The target was a 4-vinyl reductase (4VR) domain-containing protein from Gammaproteobacteria: MPKKASDIFNETNYVFGSKGDFKDAFPEIQEMSINVTELESLIWMKEQAAHYLTVDYPGGEYIDCTNPSCDGGGFSMGNILRGAVNGKEEEIEKSITCQGAETSGRRCMHAFKVNGSIKYRA

The starting binder was a 125-residue nanobody: QVQLVESGGGSVQAGGSLRLSCAASGQTSSTLLSGWFRQAPGKEREGVAALDWDYGDTYYADSVKGRFTVSLDNAKNTVYLQMNSLKPEDTALYYCAAFGFEREDGQRVLEKIYWGQGTQVTVSA

Computed backbone of the complex, before any changes:
């Protein structure tokens, strides 16, 4: 079976919920409400999966894609949050393409829409 | 910035063929994905075909598979949509689109979708 982003990068460093609380990794974030929608492609926009992230249920550094043929598939949610914190962004709206490739050699066309809000501590 | 100019639309009888062109100009190095979309009266815009510039892979909606072919002329920065065996239900305003990406911390983030003005395709019974 192809490995996913979380398999490659998350074994020892779960930013959101393994060896440290999310609050330790992102002390600036008081609350968040983030929808992550995985799409078959940016062209057809067919939903493949959905995730809802809060400070109590933040997931891990990476979100894997659901394409069964994709090796290394997914994207870094942690990088999205670090960018938002650095810019004090209260609203997030981004579309990211899957970082993996299919075992056939084709590009994985799955994409992720990340939409939500962050409330920062004063 | 990227400008897209479509051409090749028109009227044709069912069973006929048309070739649409989408000429791209400007800063096209970050537009790694192109697509054709269409919108018929009273319907939502739908994806028809797509082309990955790097890998050359092509993708088609089920309703056009086997009848439509997307291709690229890299020298002219032009994407084509060859439409064969046209049916009245193919009648629509056809748009090309280019998807511009930027790298943010090693990830390809969609920055902008560039749209053409649209070209009308009308297929009479």
């Amino acid at each position: 079976m192809p490995k996913k982003a979380s398999d490659i990068f998350n074994e020892t460093n779960y930013v959101f919920g393994s060896k440290g609380d999310f609050k330790d990794a992102f002390p600036e974030i008081q609350e968040m409400s983030i929808n992550v929608t995985e799409l078959e492609s940016l062209i057809w926009m067919k939903e493949q999966a959905a995730h809802y992230l809060t400070v109590d249920y933040p997931g891990g550094e990476y979100i894997d894609c659901t394409n069964p043929s994709c090796d290394g598939g997914g994207f870094s949610m942690g990088n999205i949050l670090r960018g938002a914190v650095n810019g004090k962004e209260e609203e997030i709206e981004k579309s990211i393409t899957c970082q993996g490739a299919e075992t056939s050699g084709r590009r994985c066309m799955h994409a992720f829409k990340v939409n939500g809000s962050i409330k920062y501590r004063a | 910035q990227v400008q897209l100019v479509e051409s090749g639309g028109g009227s044709v009888q069912a069973g006929g063929s048309l070739r649409l062109s989408c000429a791209a100009s400007g800063q096209t190095s970050s537009t790694l994905l192109s697509g054709w979309f269409r919108q018929a009266p009273g319907k939502e815009r739908e994806g028809v075909a797509a082309l990955d510039w790097d890998y050359g892979d092509t993708y088609y909606a089920d309703s056009v598979k086997g009848r439509f072919t997307v291709s690229l002329d890299n020298a002219k920065n032009t994407v084509y949509l060859q439409m064969n065996s046209l049916k009245p239900e193919d009648t629509a305003l056809y748009y090309c689109a280019a998807f511009g990406f930027e790298r943010e911390d090693g990830q390809r983030v969609l920055e902008k979708i560039y749209w053409g003005q649209g070209t009308q395709v009308t297929v009479s019974a």

At the site, the nanobody's framework, CDR1 and CDR2 gathered around target loop residues I43 and W44, and CDR2 also met a second target loop carrying R106, R107 and M109. CDR3 ran along the target's K94 to T97 strand and reached its L42, S76 and N79. Numbering is sequential along each chain, not an antibody scheme. Every structure and binding outcome here came from prediction, not measurement. Each round made swaps in the parent sequence, meaning the best binder up to that point.

Round 1 was Q107K in CDR3, where the glutamine had hydrogen-bonded to the backbone of target S76 and rested against S76 and I96. Computed against the parent sequence, the swap was strongly negative for binding. No reliable pose emerged, but a longer, charged side chain may have fitted this spot poorly.

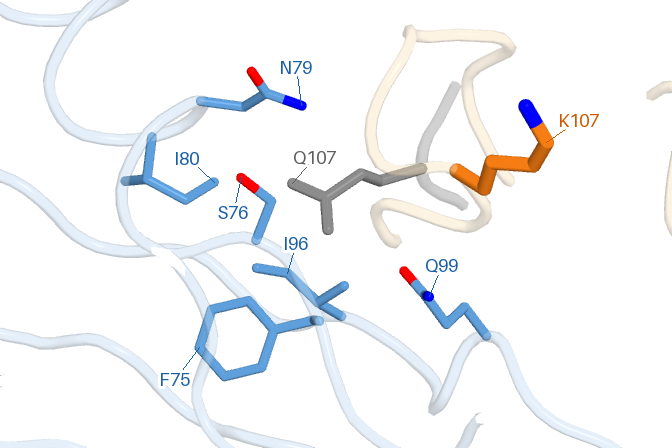
Q107K near target S76 and I96, with the old side chain gray, the new one orange and target residues blue. These views use one predicted model apiece and draw its polar contacts as dashes; the text follows the consensus of the predictions, so the two can differ.

Round 2, D57Q/Y59H, changed a CDR2 aspartate salt-bridged to target R106 and a tyrosine lying against target W44, R106 and M109. What the pair did, basically, was reduce predicted binding. Q57 touched both target arginines and hydrogen-bonded to the R107 backbone, while H59 kept only W44 and M109. Losing both the charge pairing and the ring contact at R106 probably outweighed the new bond.

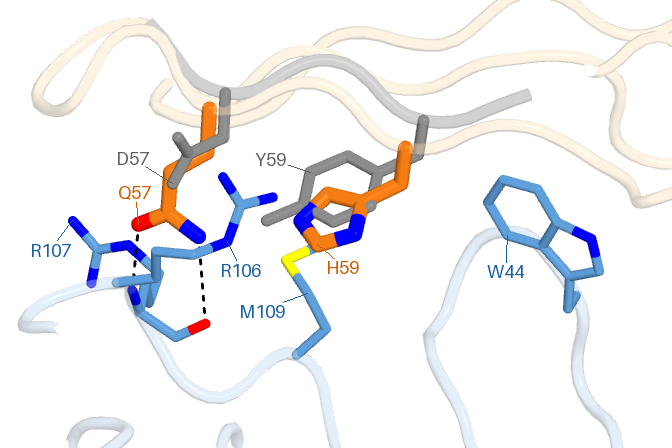
D57Q/Y59H with target W44, R106, R107 and M109.

Round 3 tried L110R in CDR3. The leucine had leaned on target S95, with a hydrogen bond joining their backbones. With arginine introduced, predicted affinity fell sharply. The complex could not be modelled with confidence, so it is only an inference that this strand pairing preferred a nonpolar side chain beside it.

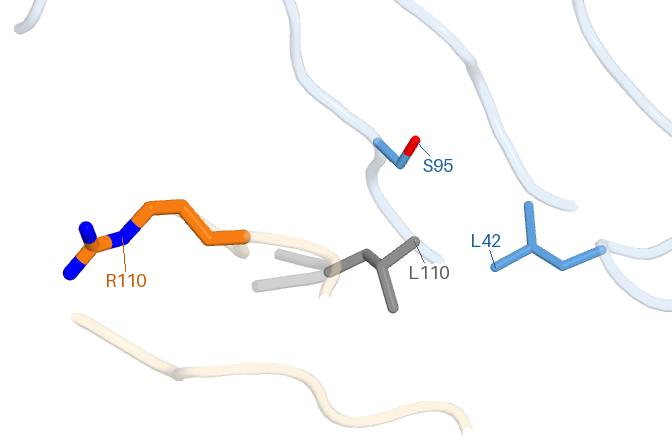
L110R beside target L42 and S95.

Round 4 combined Y55R/Y59A/L110F. On the target, Y55 had touched R107, Y59 had covered W44, R106 and M109, and L110 had paired with S95. In simulations, the variant was predicted to bind far less favorably than the parent sequence. It had no dependable pose. Removing the broad Y59 ring was a plausible cause, though the swaps could not be separated.

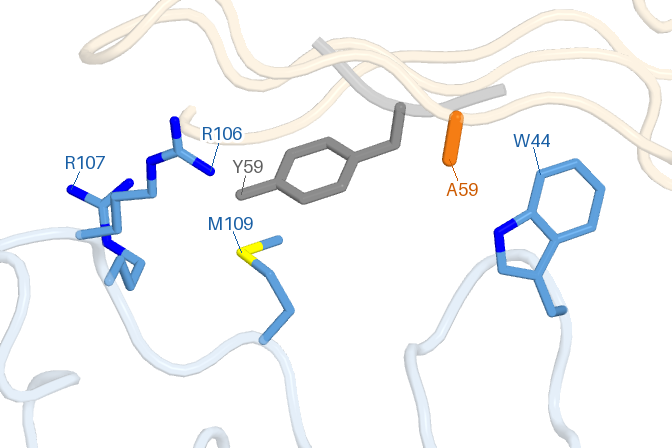
Y59A among target W44, R106, R107 and M109.

Round 5 was F101V/R108S in CDR3. F101 had contacted target L42 and T97, while R108 had held T97 through both backbone and side chain, close to the like charge of target R107. The computed outcome was about flat for binding, and the parent sequence stayed. V101 made no steady contact, but S108 kept the backbone bond. New contacts from binder L32 to target R107 and binder L110 to target L42 may have offset the losses.

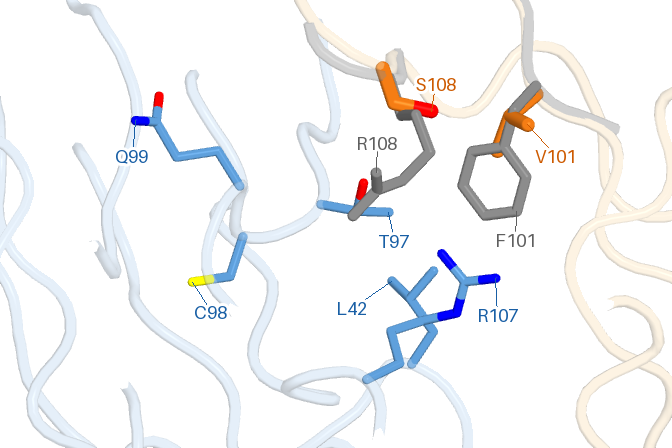
F101V/R108S with target L42, T97 and R107.

Round 6, A50S, changed a CDR2 alanine that sat against target I43. The swap basically left predicted binding as it was, and it was not kept. Serine touched I43 too, probably because it was small enough to occupy the same space.

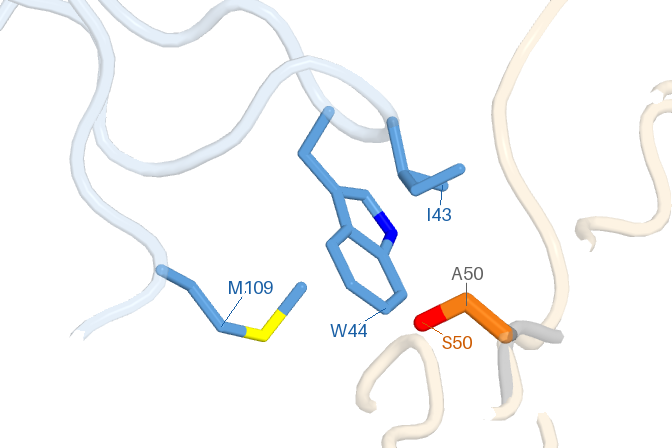
A50S beside target I43, W44 and M109.

Round 7 tried A50M/D54E/T58Y. A50 had touched target I43, D54 had formed a salt bridge with target R107, and T58 had grazed target R106. With these introduced, modelled affinity fell. M50 still met I43 and the Y58 backbone bonded to R106, but neither E54 nor binder D52 bridged to R107, and binder L33 lost target I43 and M109. The added bulk may have shifted the neighboring loops.

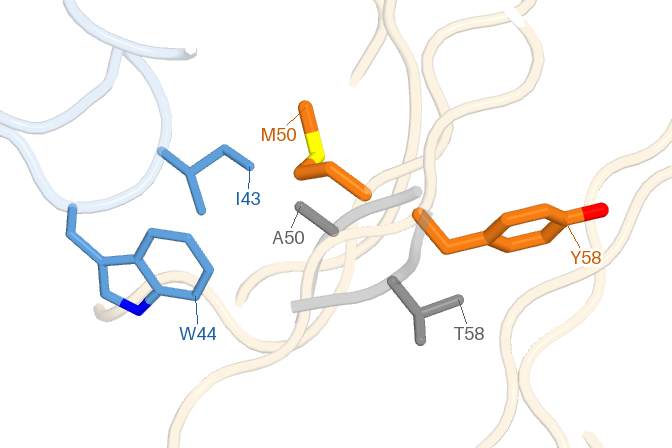
A50M and T58Y with target I43 and W44.

Round 8 was V109P/L110R. V109 had only brushed target K94, S95 and I96, next to the backbone bond between L110 and target S95. The variant was computed to bind far less favorably than the parent sequence. There was no trustworthy pose, and since L110R alone had already done similar damage, the proline's share was unclear.

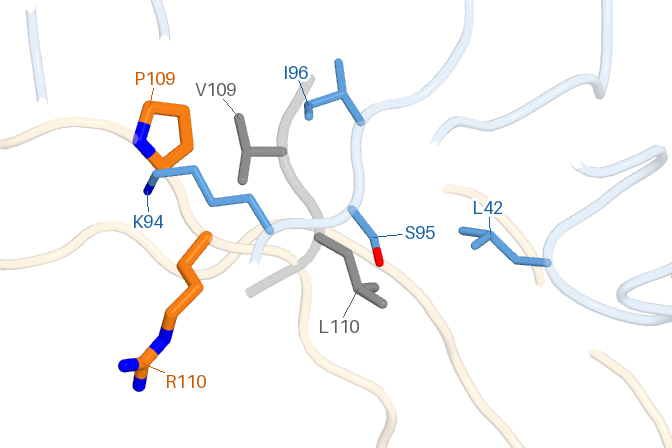
V109P/L110R laid onto the earlier design's pose, with target L42, K94, S95 and I96.

Round 9, Q107N, replaced the glutamine that had bonded to the target's S76 backbone and touched S76 and I96. Computed against the parent sequence, it was positive for binding and was carried forward. Asparagine kept those interactions and added contact with target F75. The same neutral amide on a side chain one carbon shorter apparently fitted more snugly.

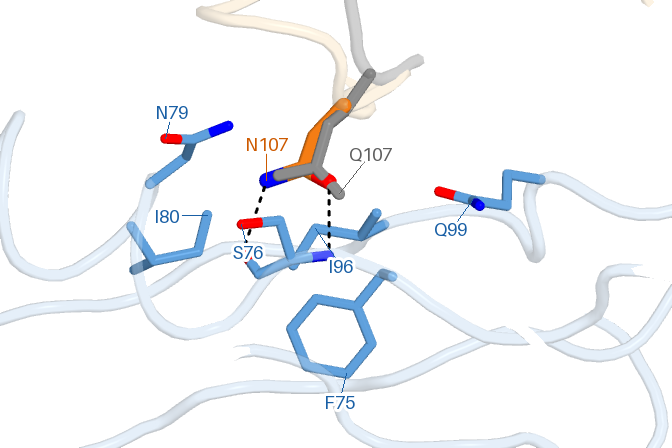
Q107N among target F75, S76 and I96.

Round 10 paired D54E/F99Y. D54 had bridged to target R107, and F99 in CDR3 had lain against target L42 and I43. What the pair did was boost predicted binding, so both swaps joined the parent sequence. E54 held the salt bridge this time, Y99 kept the ring contacts while hydrogen-bonding to the L42 backbone, and binder A50 gained target W44. The new hydroxyl was an appealing explanation, although F99Y was never tested alone.

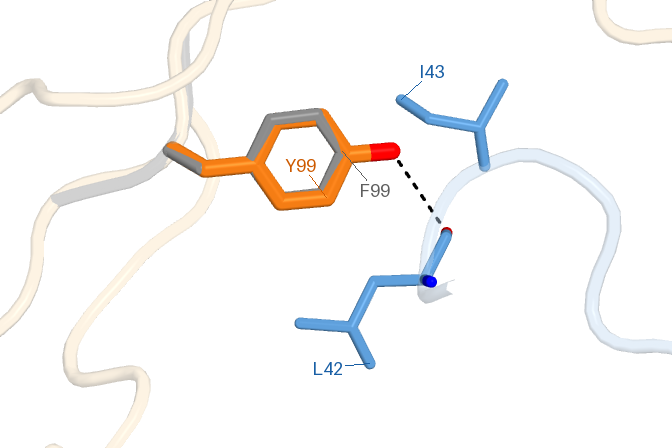
F99Y beside target L42 and I43.

Round 11 was T58G/Y99R/R108Y. The backbones of T58 and R108 had bonded to target R106 and T97 respectively, and Y99 had held target L42 and I43. With these swaps, predicted affinity dropped steeply. Both backbone bonds survived and Y108 lay against target T97 and Q99, but R99 only skimmed the surface. Binder L33 lost target I43 and M109, and binder G47 lost its bond to target W44. Putting a charge against the hydrophobic loop likely unsettled that region.

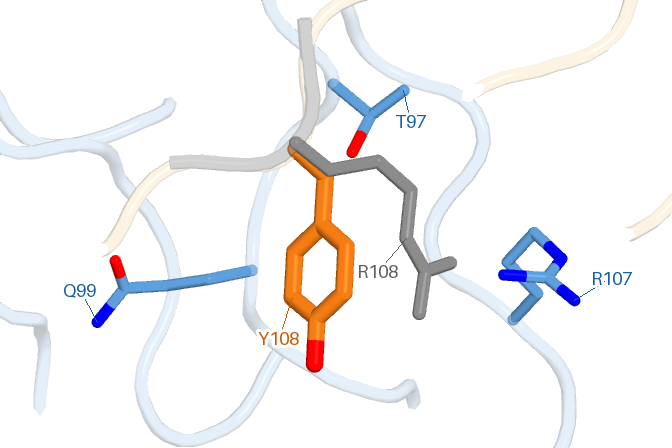
R108Y with target T97, Q99 and R107.

Round 12 tried D57G/Y99L. In this parent sequence D57 had touched target R106 and bonded to the target's R107 backbone, while Y99 had engaged target L42 and I43. In simulations, the variant's predicted binding was much less favorable. G57 had no steady contact and L99 hardly reached L42. Binder L33 and F37 came off I43, and the bond from binder G47 to target W44 went again, suggesting that the ring at binder position 99 helped seat this loop.

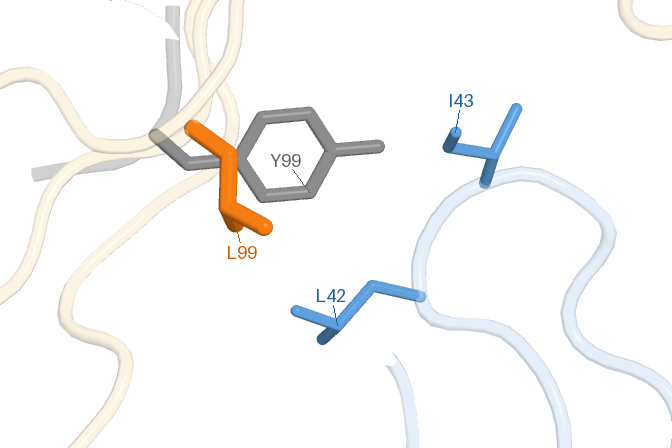
Y99L beside target L42 and I43.

Round 13, Y99W/F101W/V109P, changed the two rings around target L42, I43 and T97, plus a valine now resting on target K94. Computed against the parent sequence, the set was heavily negative for binding. No reliable pose was available to explain it. The larger rings may have crowded the site, or proline may have distorted the neighboring backbone pairing.

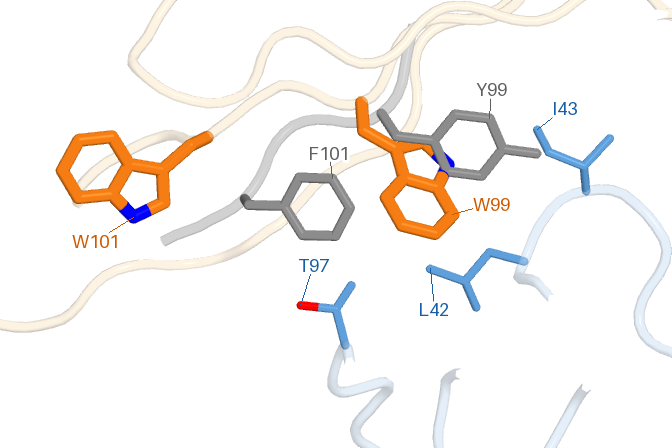
Y99W and F101W laid onto the earlier design's pose, with target L42, I43 and T97.

Round 14 was T58E/Y59F. The T58 backbone had bonded to target R106, and Y59 had covered target W44, R106 and M109 while bonding to the target's R107 backbone. The pair left predicted binding essentially as it was and was not adopted. E58 kept the backbone bond, and F59 kept the ring contacts without the hydrogen bond. The ring seemed to matter more than its hydroxyl, unless the glutamate compensated.

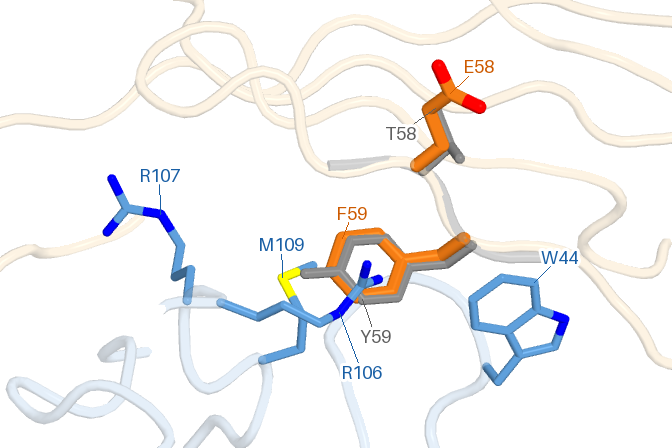
T58E/Y59F with target W44, R106, R107 and M109.

Round 15 combined D57E/F101Y/G106Y. D57 had engaged target R106 and the R107 backbone, F101 had touched target L42 and T97, and G106 had made no steady contact. With these introduced, modelled affinity fell a long way. Y106 reached target F9, Y62, F75, S76 and Q99, but E57 lost the hydrogen bond and Y101 lost L42. Binder A50 and Y59 also left target W44 and R106 respectively. Accommodating the new ring at 106 may have pulled established contacts apart.

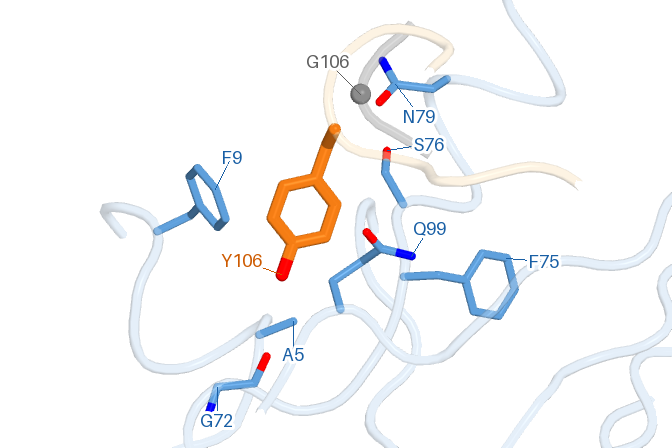
G106Y among target F9, F75, S76 and Q99.

Round 16 was Y55R/G100K/D105G. Y55 had rested on target R107, G100 had lacked a steady contact, and D105 had touched target N79 and bonded to it through its own backbone. In simulations, the variant was predicted to bind more favorably than the parent sequence and replaced it. R55 stayed against R107 despite their like charges and hydrogen-bonded to the backbone of target G105. Binder G105 kept the N79 bond, and K100 made no steady contact. Elsewhere, binder R108 gained target R107, while binder A50 and N107 lost target W44 and F75. The new hydrogen bond or a more flexible CDR3 may have helped, but no swap was isolated.

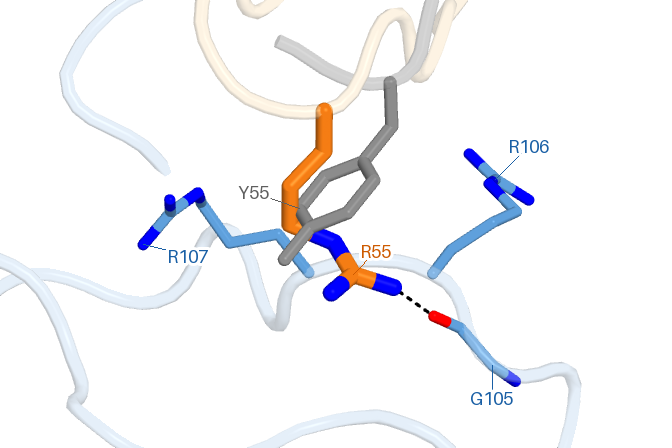
Y55R beside target G105, R106 and R107.

The best design overall carried D54E/Y55R/F99Y/G100K/D105G/Q107N and, with a confidently modelled interface, was predicted to bind far better than the start: QVQLVESGGGSVQAGGSLRLSCAASGQTSSTLLSGWFRQAPGKEREGVAALDWERGDTYYADSVKGRFTVSLDNAKNTVYLQMNSLKPEDTALYYCAAYKFEREGGNRVLEKIYWGQGTQVTVSA

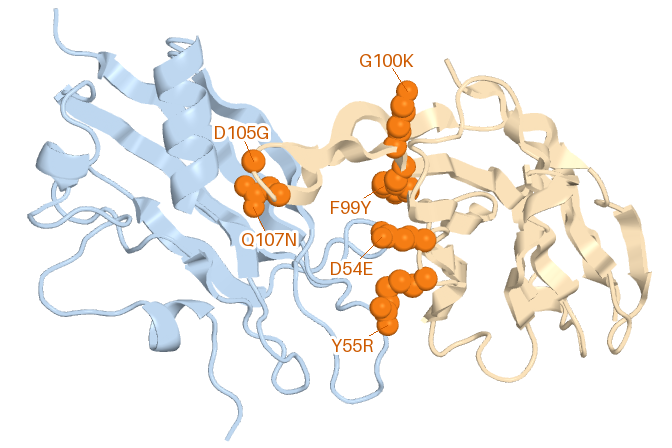
The whole final complex, with the target pale blue, the binder pale orange and side chains that differ from the start as orange spheres.

The predictions favored a binder that enclosed the target's L42, I43 and W44 with largely nonpolar side chains: L33, F37, a small residue at 50, and tyrosine or phenylalanine at 59 and 99, with tyrosine at 99 able to add a hydrogen bond. Opposite target R106 and R107, they favored acids at binder positions 52, 54 and 57, with room for an arginine at 55 that reached the target backbone. In CDR3 they favored a short neutral amide at 107, E104 paired with target K94, and backbone bonds from 105, 108 and L110 to target N79, T97 and S95.

The clearest things to avoid in the binder were lysine at 107 and arginine at 110, each strongly disfavored on its own. Removing the ring at 59 or 99, putting tryptophans at 99 and 101, adding bulk at 50 or 106, and placing proline at 109 also went with weaker predicted binding, though each was tried only alongside other swaps.